Nanobody variants against bacterial small ribosomal subunit protein bS6

Target, bS6: MSEGGNLRKYELMVIHRPATAEDDVRSHIEEVNKAISDVGTLTTTDFWGKRRFAYEIEKVNEGFYSVFDFEGDNDLLDTLNRSLTLHDAVMRHKIVRMDEN

Starting nanobody, numbered sequentially like the target: QVQLQESGGGLVQPGGSLRLSCAASGFTFSEYDMYWVRQAPEKGLEWVSTIYAIDGYIYYKDSVKGRFTVSRDNAKNTLYLQMNSLKPEDAAQYYCAKGPPMDSPSGIVDIGSDYRGQGTQVTVSS

Every structure and binding outcome described here was computed, and none was measured.

1. Ser104Asp + Val109Ile, both in the nanobody's CDR3, ranked worse than the start, which remained the working design. Ser104 had hydrogen-bonded to target Lys94 and, through its backbone, to Arg92. Val109 had rested against target Lys94 and Val96 while pairing its backbone with Ile95 and Arg97. The candidate could not be placed reliably, so its contacts were unknown and neither change could be singled out.

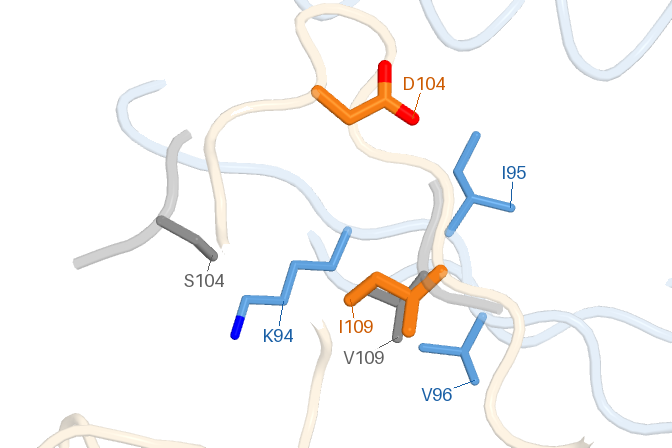
Val109Ile + Ser104Asp, with old side chains in gray, new ones in orange and target Lys94, Ile95 and Val96 in blue. Each close-up shows one of several predicted models, with close polar atoms joined by dashes; the description keeps to bonds found in a majority of the models.

2. Asp103Pro + Asp110Ala, also in CDR3, was predicted to weaken binding greatly and was dropped. Asp103 had only grazed target Arg92, whereas Asp110 had formed a salt bridge with target Arg97. Alanine cannot make that bridge, and proline restricts a loop's backbone. Either might have mattered, but there was no dependable model of the complex.

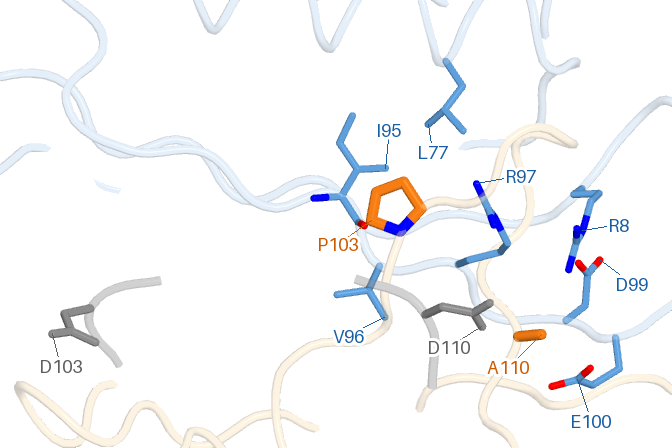
Asp103Pro + Asp110Ala, shown with target residues including Ile95, Val96 and Arg97.

3. With Ile54Leu + Tyr57His in CDR2, predicted affinity rose, and this candidate became the working design. Ile54 had touched target Phe53 and Ile57 and made backbone hydrogen bonds with Ala54 and Tyr55. Leu54 kept the contact with target Phe53 but otherwise lay against Trp48, Arg51 and Tyr65. His57 still touched target Trp48, though it gave up the tyrosine's contact with Arg51, and binder Tyr59 stopped packing against that tryptophan. Leucine may have suited this largely aromatic patch, but the gain belonged to the pair.

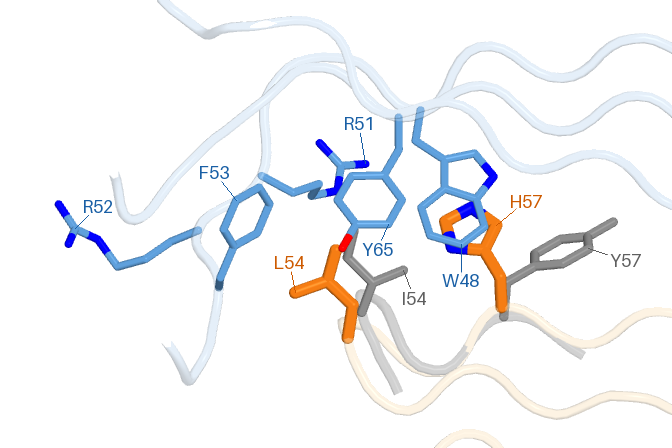
Ile54Leu + Tyr57His beside target Trp48, Arg51, Phe53 and Tyr65.

4. Asp103Tyr scored far below the working design and was not kept. The aspartate had made only marginal contact with target Arg92, and no convincing binding mode emerged for the tyrosine, so contacts did not explain the size of the loss. An effect on CDR3's shape or charge was possible.

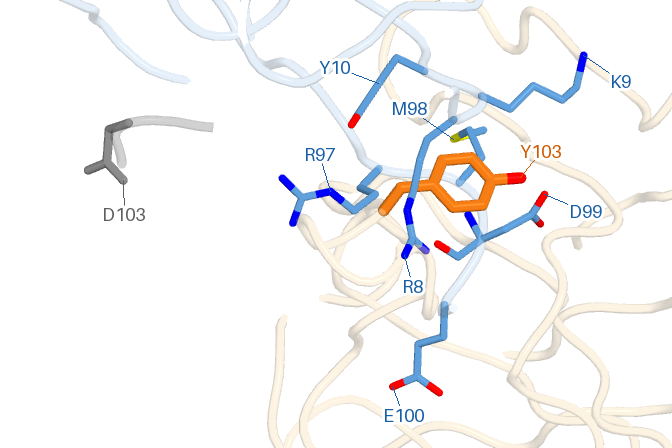
Asp103Tyr, shown with target residues including Lys9, Tyr10, Arg97 and Met98.

5. Thr50Leu + Ile108Asp was predicted to be very damaging and was set aside. Thr50 in CDR2 had just brushed target Glu11 and Met98, while Ile108 in CDR3 had nestled against target Leu77, Asn81 and Ile95. Putting a charge on that mostly nonpolar surface was a plausible cost, although the candidate's placement was uncertain and the leucine could have contributed.

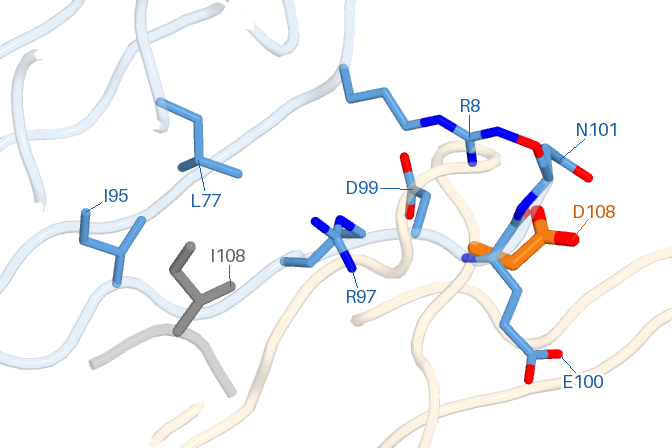
Ile108Asp with target residues including Leu77, Ile95 and Arg97.

6. Tyr59Phe in CDR2 ranked about level with the working design, which kept its tyrosine. Tyr59 had hydrogen-bonded to target Asp46 and Trp48 and packed against Asp46 and Val67. Phe59 lost those bonds but touched all three residues plus target Tyr65, and binder Asp103 gained contact with target Tyr55. The extra packing may have offset the missing hydroxyl.

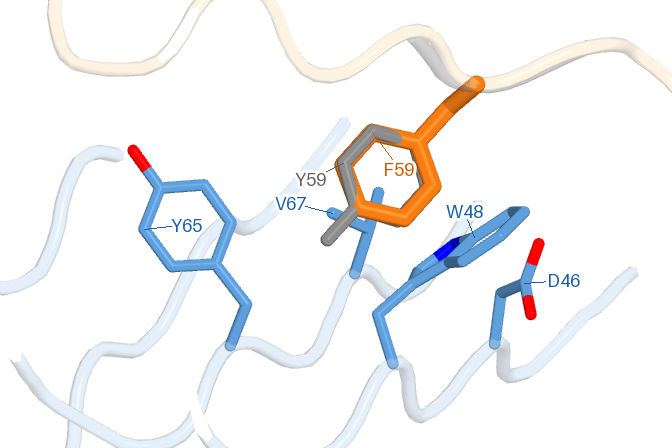
Tyr59Phe among target Asp46, Trp48, Tyr65 and Val67.

7. His57Thr + Ser106Asn ranked far worse and was discarded. His57 had leaned on target Trp48, and Ser106 in CDR3 had both touched target His93 and hydrogen-bonded to its backbone. Threonine offers no ring for packing, and asparagine may have been too long for the serine's site, but no trustworthy structure was available to check either idea.

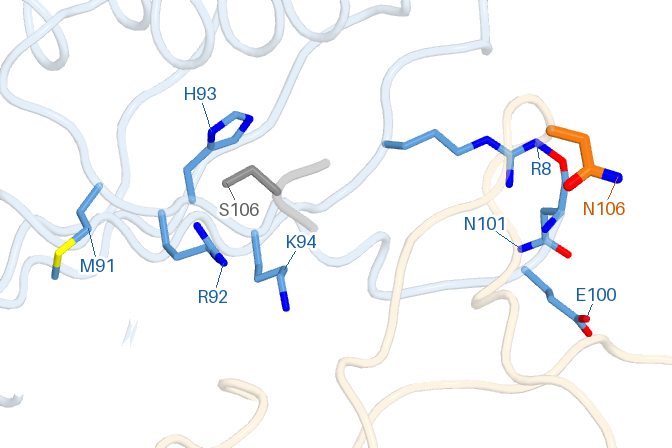
Ser106Asn with target residues including Arg92, His93 and Lys94.

8. With Glu31Arg + Asp103Ser, predicted affinity fell sharply, so the working design stood. Glu31 in CDR1 had lain against target Tyr55, and Asp103 had scarcely reached target Arg92. The pair made the nanobody more positive, perhaps unhelpfully near the target's basic residues, though the new contacts could not be established.

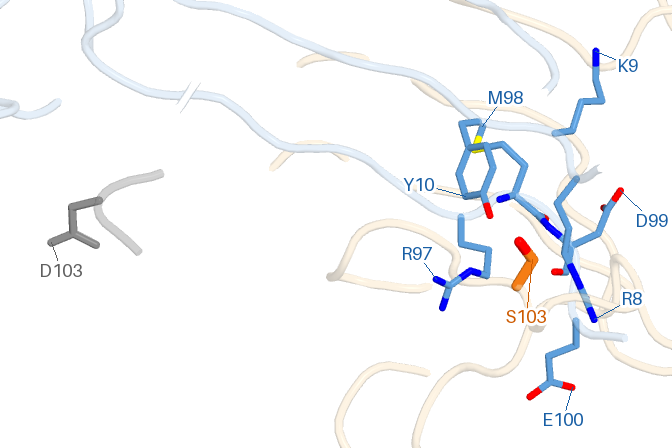
Asp103Ser, shown with target residues including Arg8, Lys9, Arg97 and Met98.

9. Pro101Asp in CDR3 scored far above the working design and was carried forward. Proline had hardly touched target Lys94, whereas Asp101 hydrogen-bonded to it through its own backbone. Binder Met102 also gained packing against target Met13 and Ile15, and binder Tyr52 against target Val67. No salt bridge appeared, so the benefit may have come from freeing the loop to seat the neighboring methionine more fully.

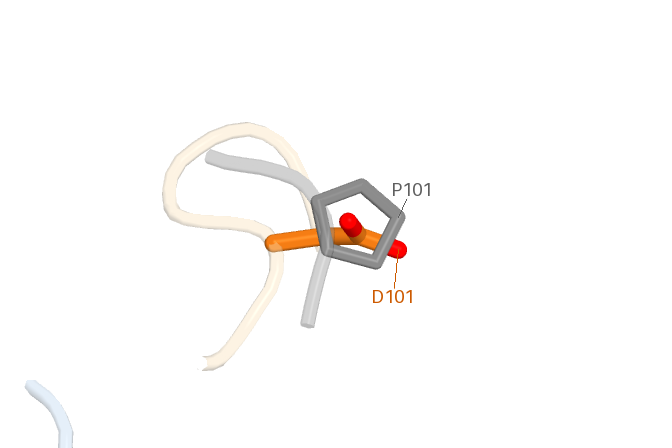
Pro101Asp, with no target residue near enough to be drawn.

10. Ile111Glu was predicted to weaken binding severely, and isoleucine stayed. This CDR3 residue had packed against target Val96, Arg97 and Met98 and paired its backbone with that of Arg97. The candidate had no well-defined placement, but a charged glutamate was probably a poor substitute for a branched hydrophobic residue alongside this strand.

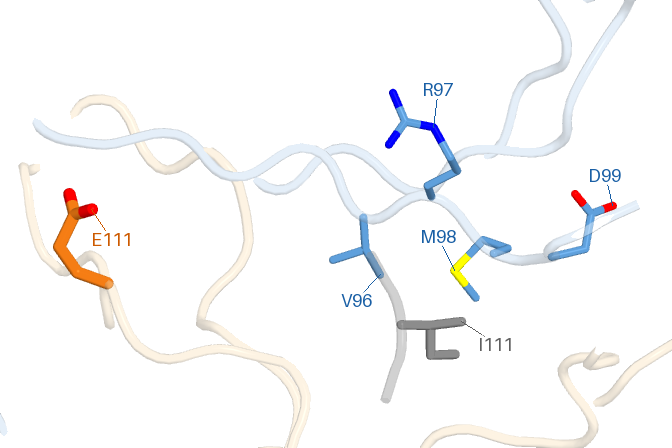
Ile111Glu next to target Val96, Arg97, Met98 and Asp99.

11. His57Phe ranked much worse and was not adopted. Histidine had touched only target Trp48, while phenylalanine also reached Arg51 and Tyr65. Elsewhere, however, binder Tyr52 lost target Val67, binder Leu54 lost target Trp48, and binder Ser106 lost a hydrogen bond to target His93. The larger ring seemed to gain its contacts at the expense of others.

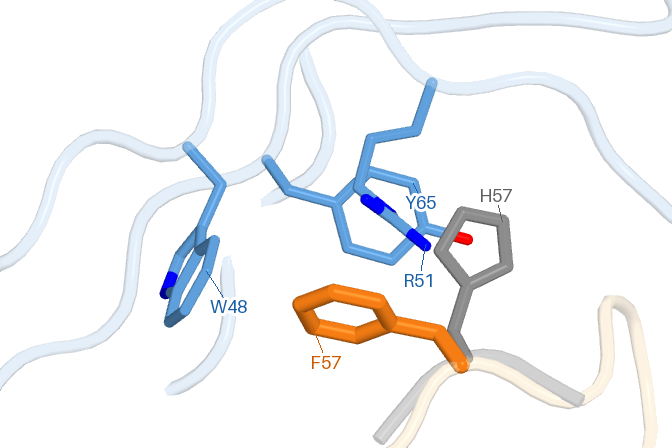
His57Phe beside target Trp48, Arg51 and Tyr65.

12. Met102Ala + Asp103Trp was predicted to be highly damaging and was dropped. Met102 had spanned target Met13, Ile15, Tyr55 and Lys94, with a backbone hydrogen bond to Arg92, and alanine retained only Tyr55. Trp103 merely skimmed target Glu56 and Arg92. Binder Ile108 picked up target Arg97, but binder Pro105 and Ser106 lost hydrogen bonds to target Lys94 and His93, respectively. Losing the methionine's packing was a likely cost, though it could not be separated from replacing Asp103.

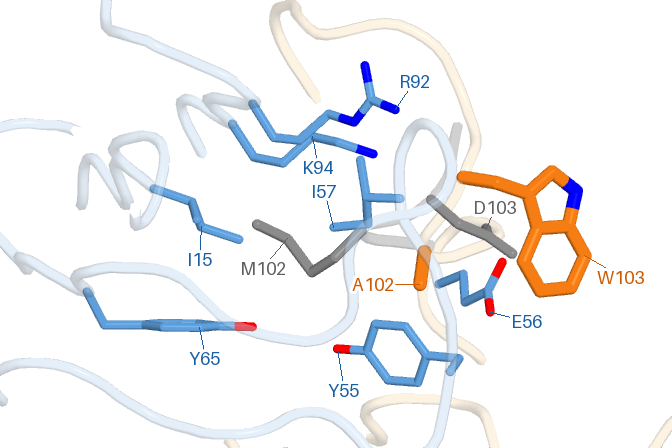
Met102Ala + Asp103Trp with target residues including Ile15, Tyr55, Glu56, Arg92 and Lys94.

13. Ser104Tyr + Ile108Tyr scored far below the working design, which was retained. Tyr104 gave up the serine's hydrogen bonds to target Arg92 and Lys94, keeping only a faint contact with Arg92. Tyr108 met target Arg97 instead of Leu77, Asn81 and Ile95. Binder Asp101 and Pro105 lost their backbone bonds to target Lys94, and binder Met102 lost target Ile15. A new salt bridge from binder Asp33 to target Lys94 and a hydrogen bond from binder Tyr59 to target Trp48 did not compensate. One or both rings were probably too bulky for CDR3 to sit as before.

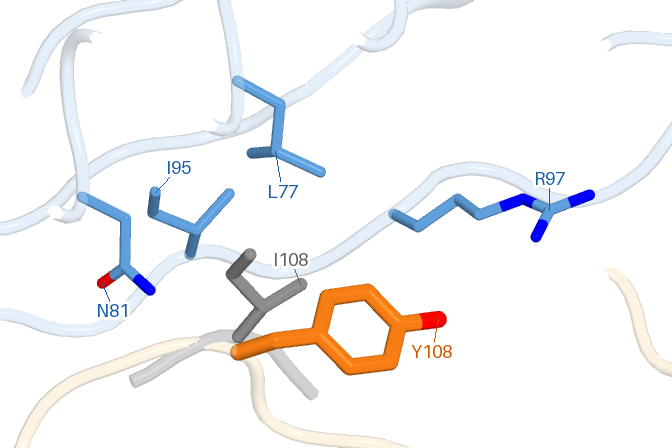
Ile108Tyr with target Leu77, Asn81, Ile95 and Arg97.

14. Tyr52Ala in CDR2 was predicted to strengthen binding and joined the working design. Tyrosine had hydrogen-bonded to target Glu11 and packed against Glu11, Met13, Trp48 and Val67, while alanine made no consistent contact. Binder Leu45 also lost target Glu100. In exchange, binder Glu31 hydrogen-bonded to the backbone of target Ala54, binder Asp33 met target Met13, and binder His57 hydrogen-bonded to target Asp46. Removing the ring may have let CDR1 and CDR2 settle more favorably.

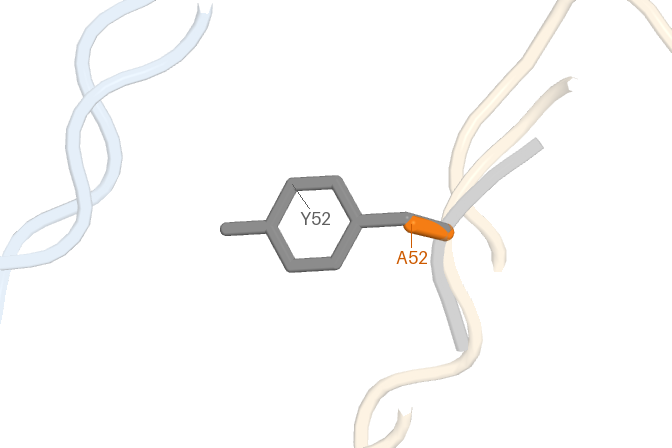
Tyr52Ala, with no target residue within drawing range.

15. For His57Tyr + Ile111Glu, predicted affinity fell steeply, and neither change was kept. His57 had been hydrogen-bonded to target Asp46, and Ile111 had still lain along target Val96, Arg97 and Met98. No reliable complex was obtained. Since Ile111Glu alone had already ranked far worse, this candidate said little about restoring the tyrosine.

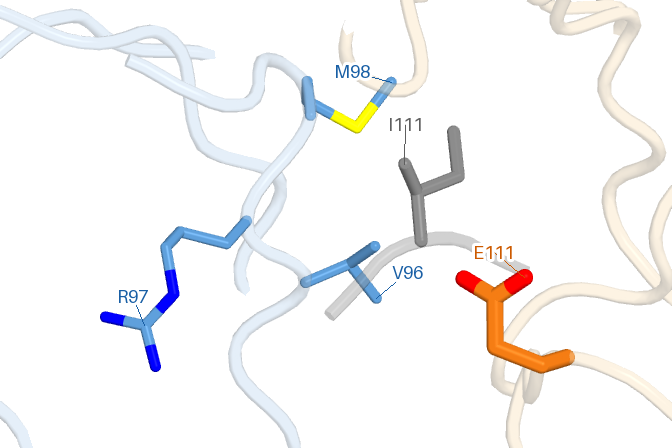
Ile111Glu alongside target Val96, Arg97 and Met98.

16. Tyr35Phe + Gly107Asp ranked far worse and was set aside. Tyr35 in CDR1 had hydrogen-bonded to target Glu11 and touched Met98, while Gly107 in CDR3 had paired its backbone with target His93 and Ile95. Phenylalanine lacks the hydroxyl, and aspartate could have crowded the backbone pairing. With the candidate's position unresolved, both explanations stayed open.

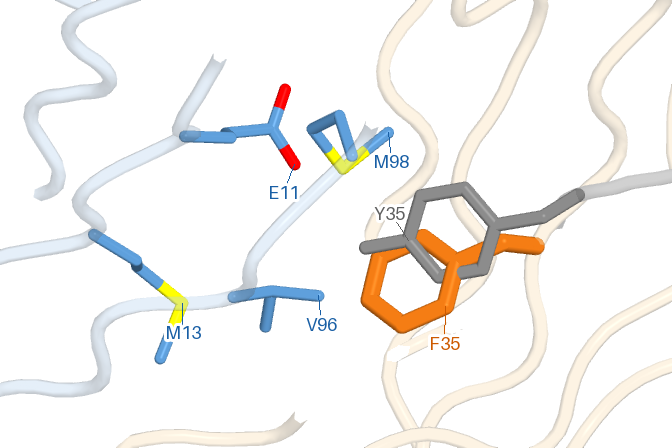
Tyr35Phe near target Glu11, Met13, Val96 and Met98.

17. Met102Tyr was predicted to weaken binding greatly, so methionine stayed. Tyrosine kept the packing against target Met13, Ile15 and Tyr55 and added Tyr65, but lost Arg92, His93 and Lys94, including the backbone bond to Arg92. Binder Ser104 gained a backbone bond to target Lys94, which was not enough. Flexible methionine apparently bridged these surfaces better than a rigid ring could.

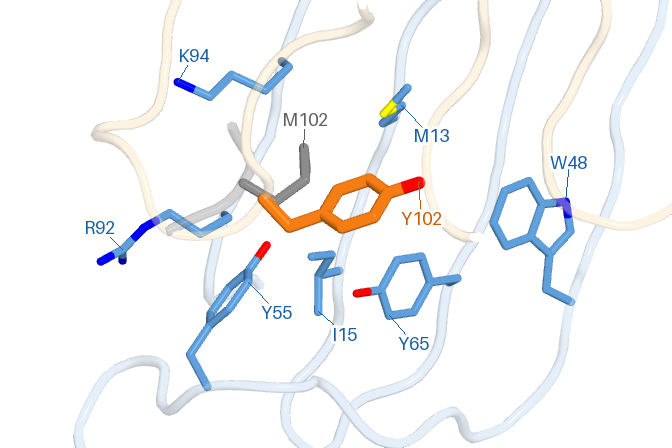
Met102Tyr with target residues including Met13, Ile15, Tyr55, Tyr65 and Arg92.

The best design overall carried Tyr52Ala + Ile54Leu + Tyr57His + Pro101Asp. It ranked far better than the start, and its interface was predicted with confidence.

Final nanobody: QVQLQESGGGLVQPGGSLRLSCAASGFTFSEYDMYWVRQAPEKGLEWVSTIAALDGHIYYKDSVKGRFTVSRDNAKNTLYLQMNSLKPEDAAQYYCAKGPDMDSPSGIVDIGSDYRGQGTQVTVSS

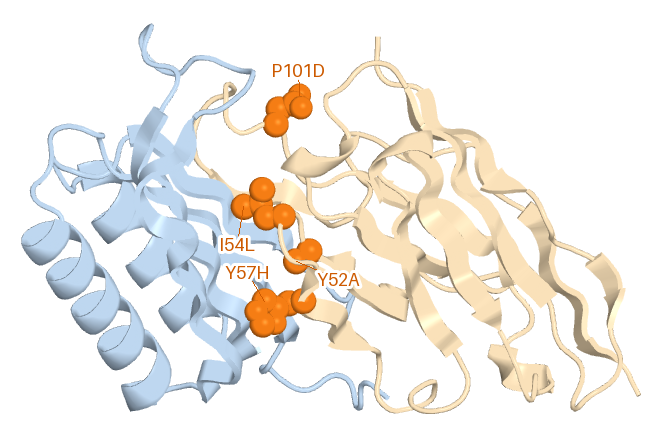
The whole final complex, with the target in pale blue, the nanobody in pale orange and side chains that differ from the start as orange spheres.

The predictions favored a CDR3 running along the target strand from Arg92 to Arg97, held by backbone pairing from binder Gly107, Val109 and Ile111. The preferred hydrophobic side chains were flexible Met102 over target Met13, Ile15 and Tyr55, Ile108 against target Leu77 and Ile95, and Ile111 against target Val96 and Met98. Small, polar Ser104 and Ser106 supplied hydrogen bonds, Asp110 formed a salt bridge with target Arg97, and aspartate was much preferred to proline at binder position 101. Outside CDR3, the favored design combined a small residue at 52 with Leu54 against target Trp48 and Arg51, His57 bonded to target Asp46, and Tyr35 bonded to target Glu11. Position 59 tolerated either tyrosine or phenylalanine.

The predictions argued against phenylalanine at binder position 57, tyrosine at 102 or 103, and glutamate at 111. Added bulk or negative charge at 104, 107 and 108 also looked unfavorable, although that evidence came only from paired changes.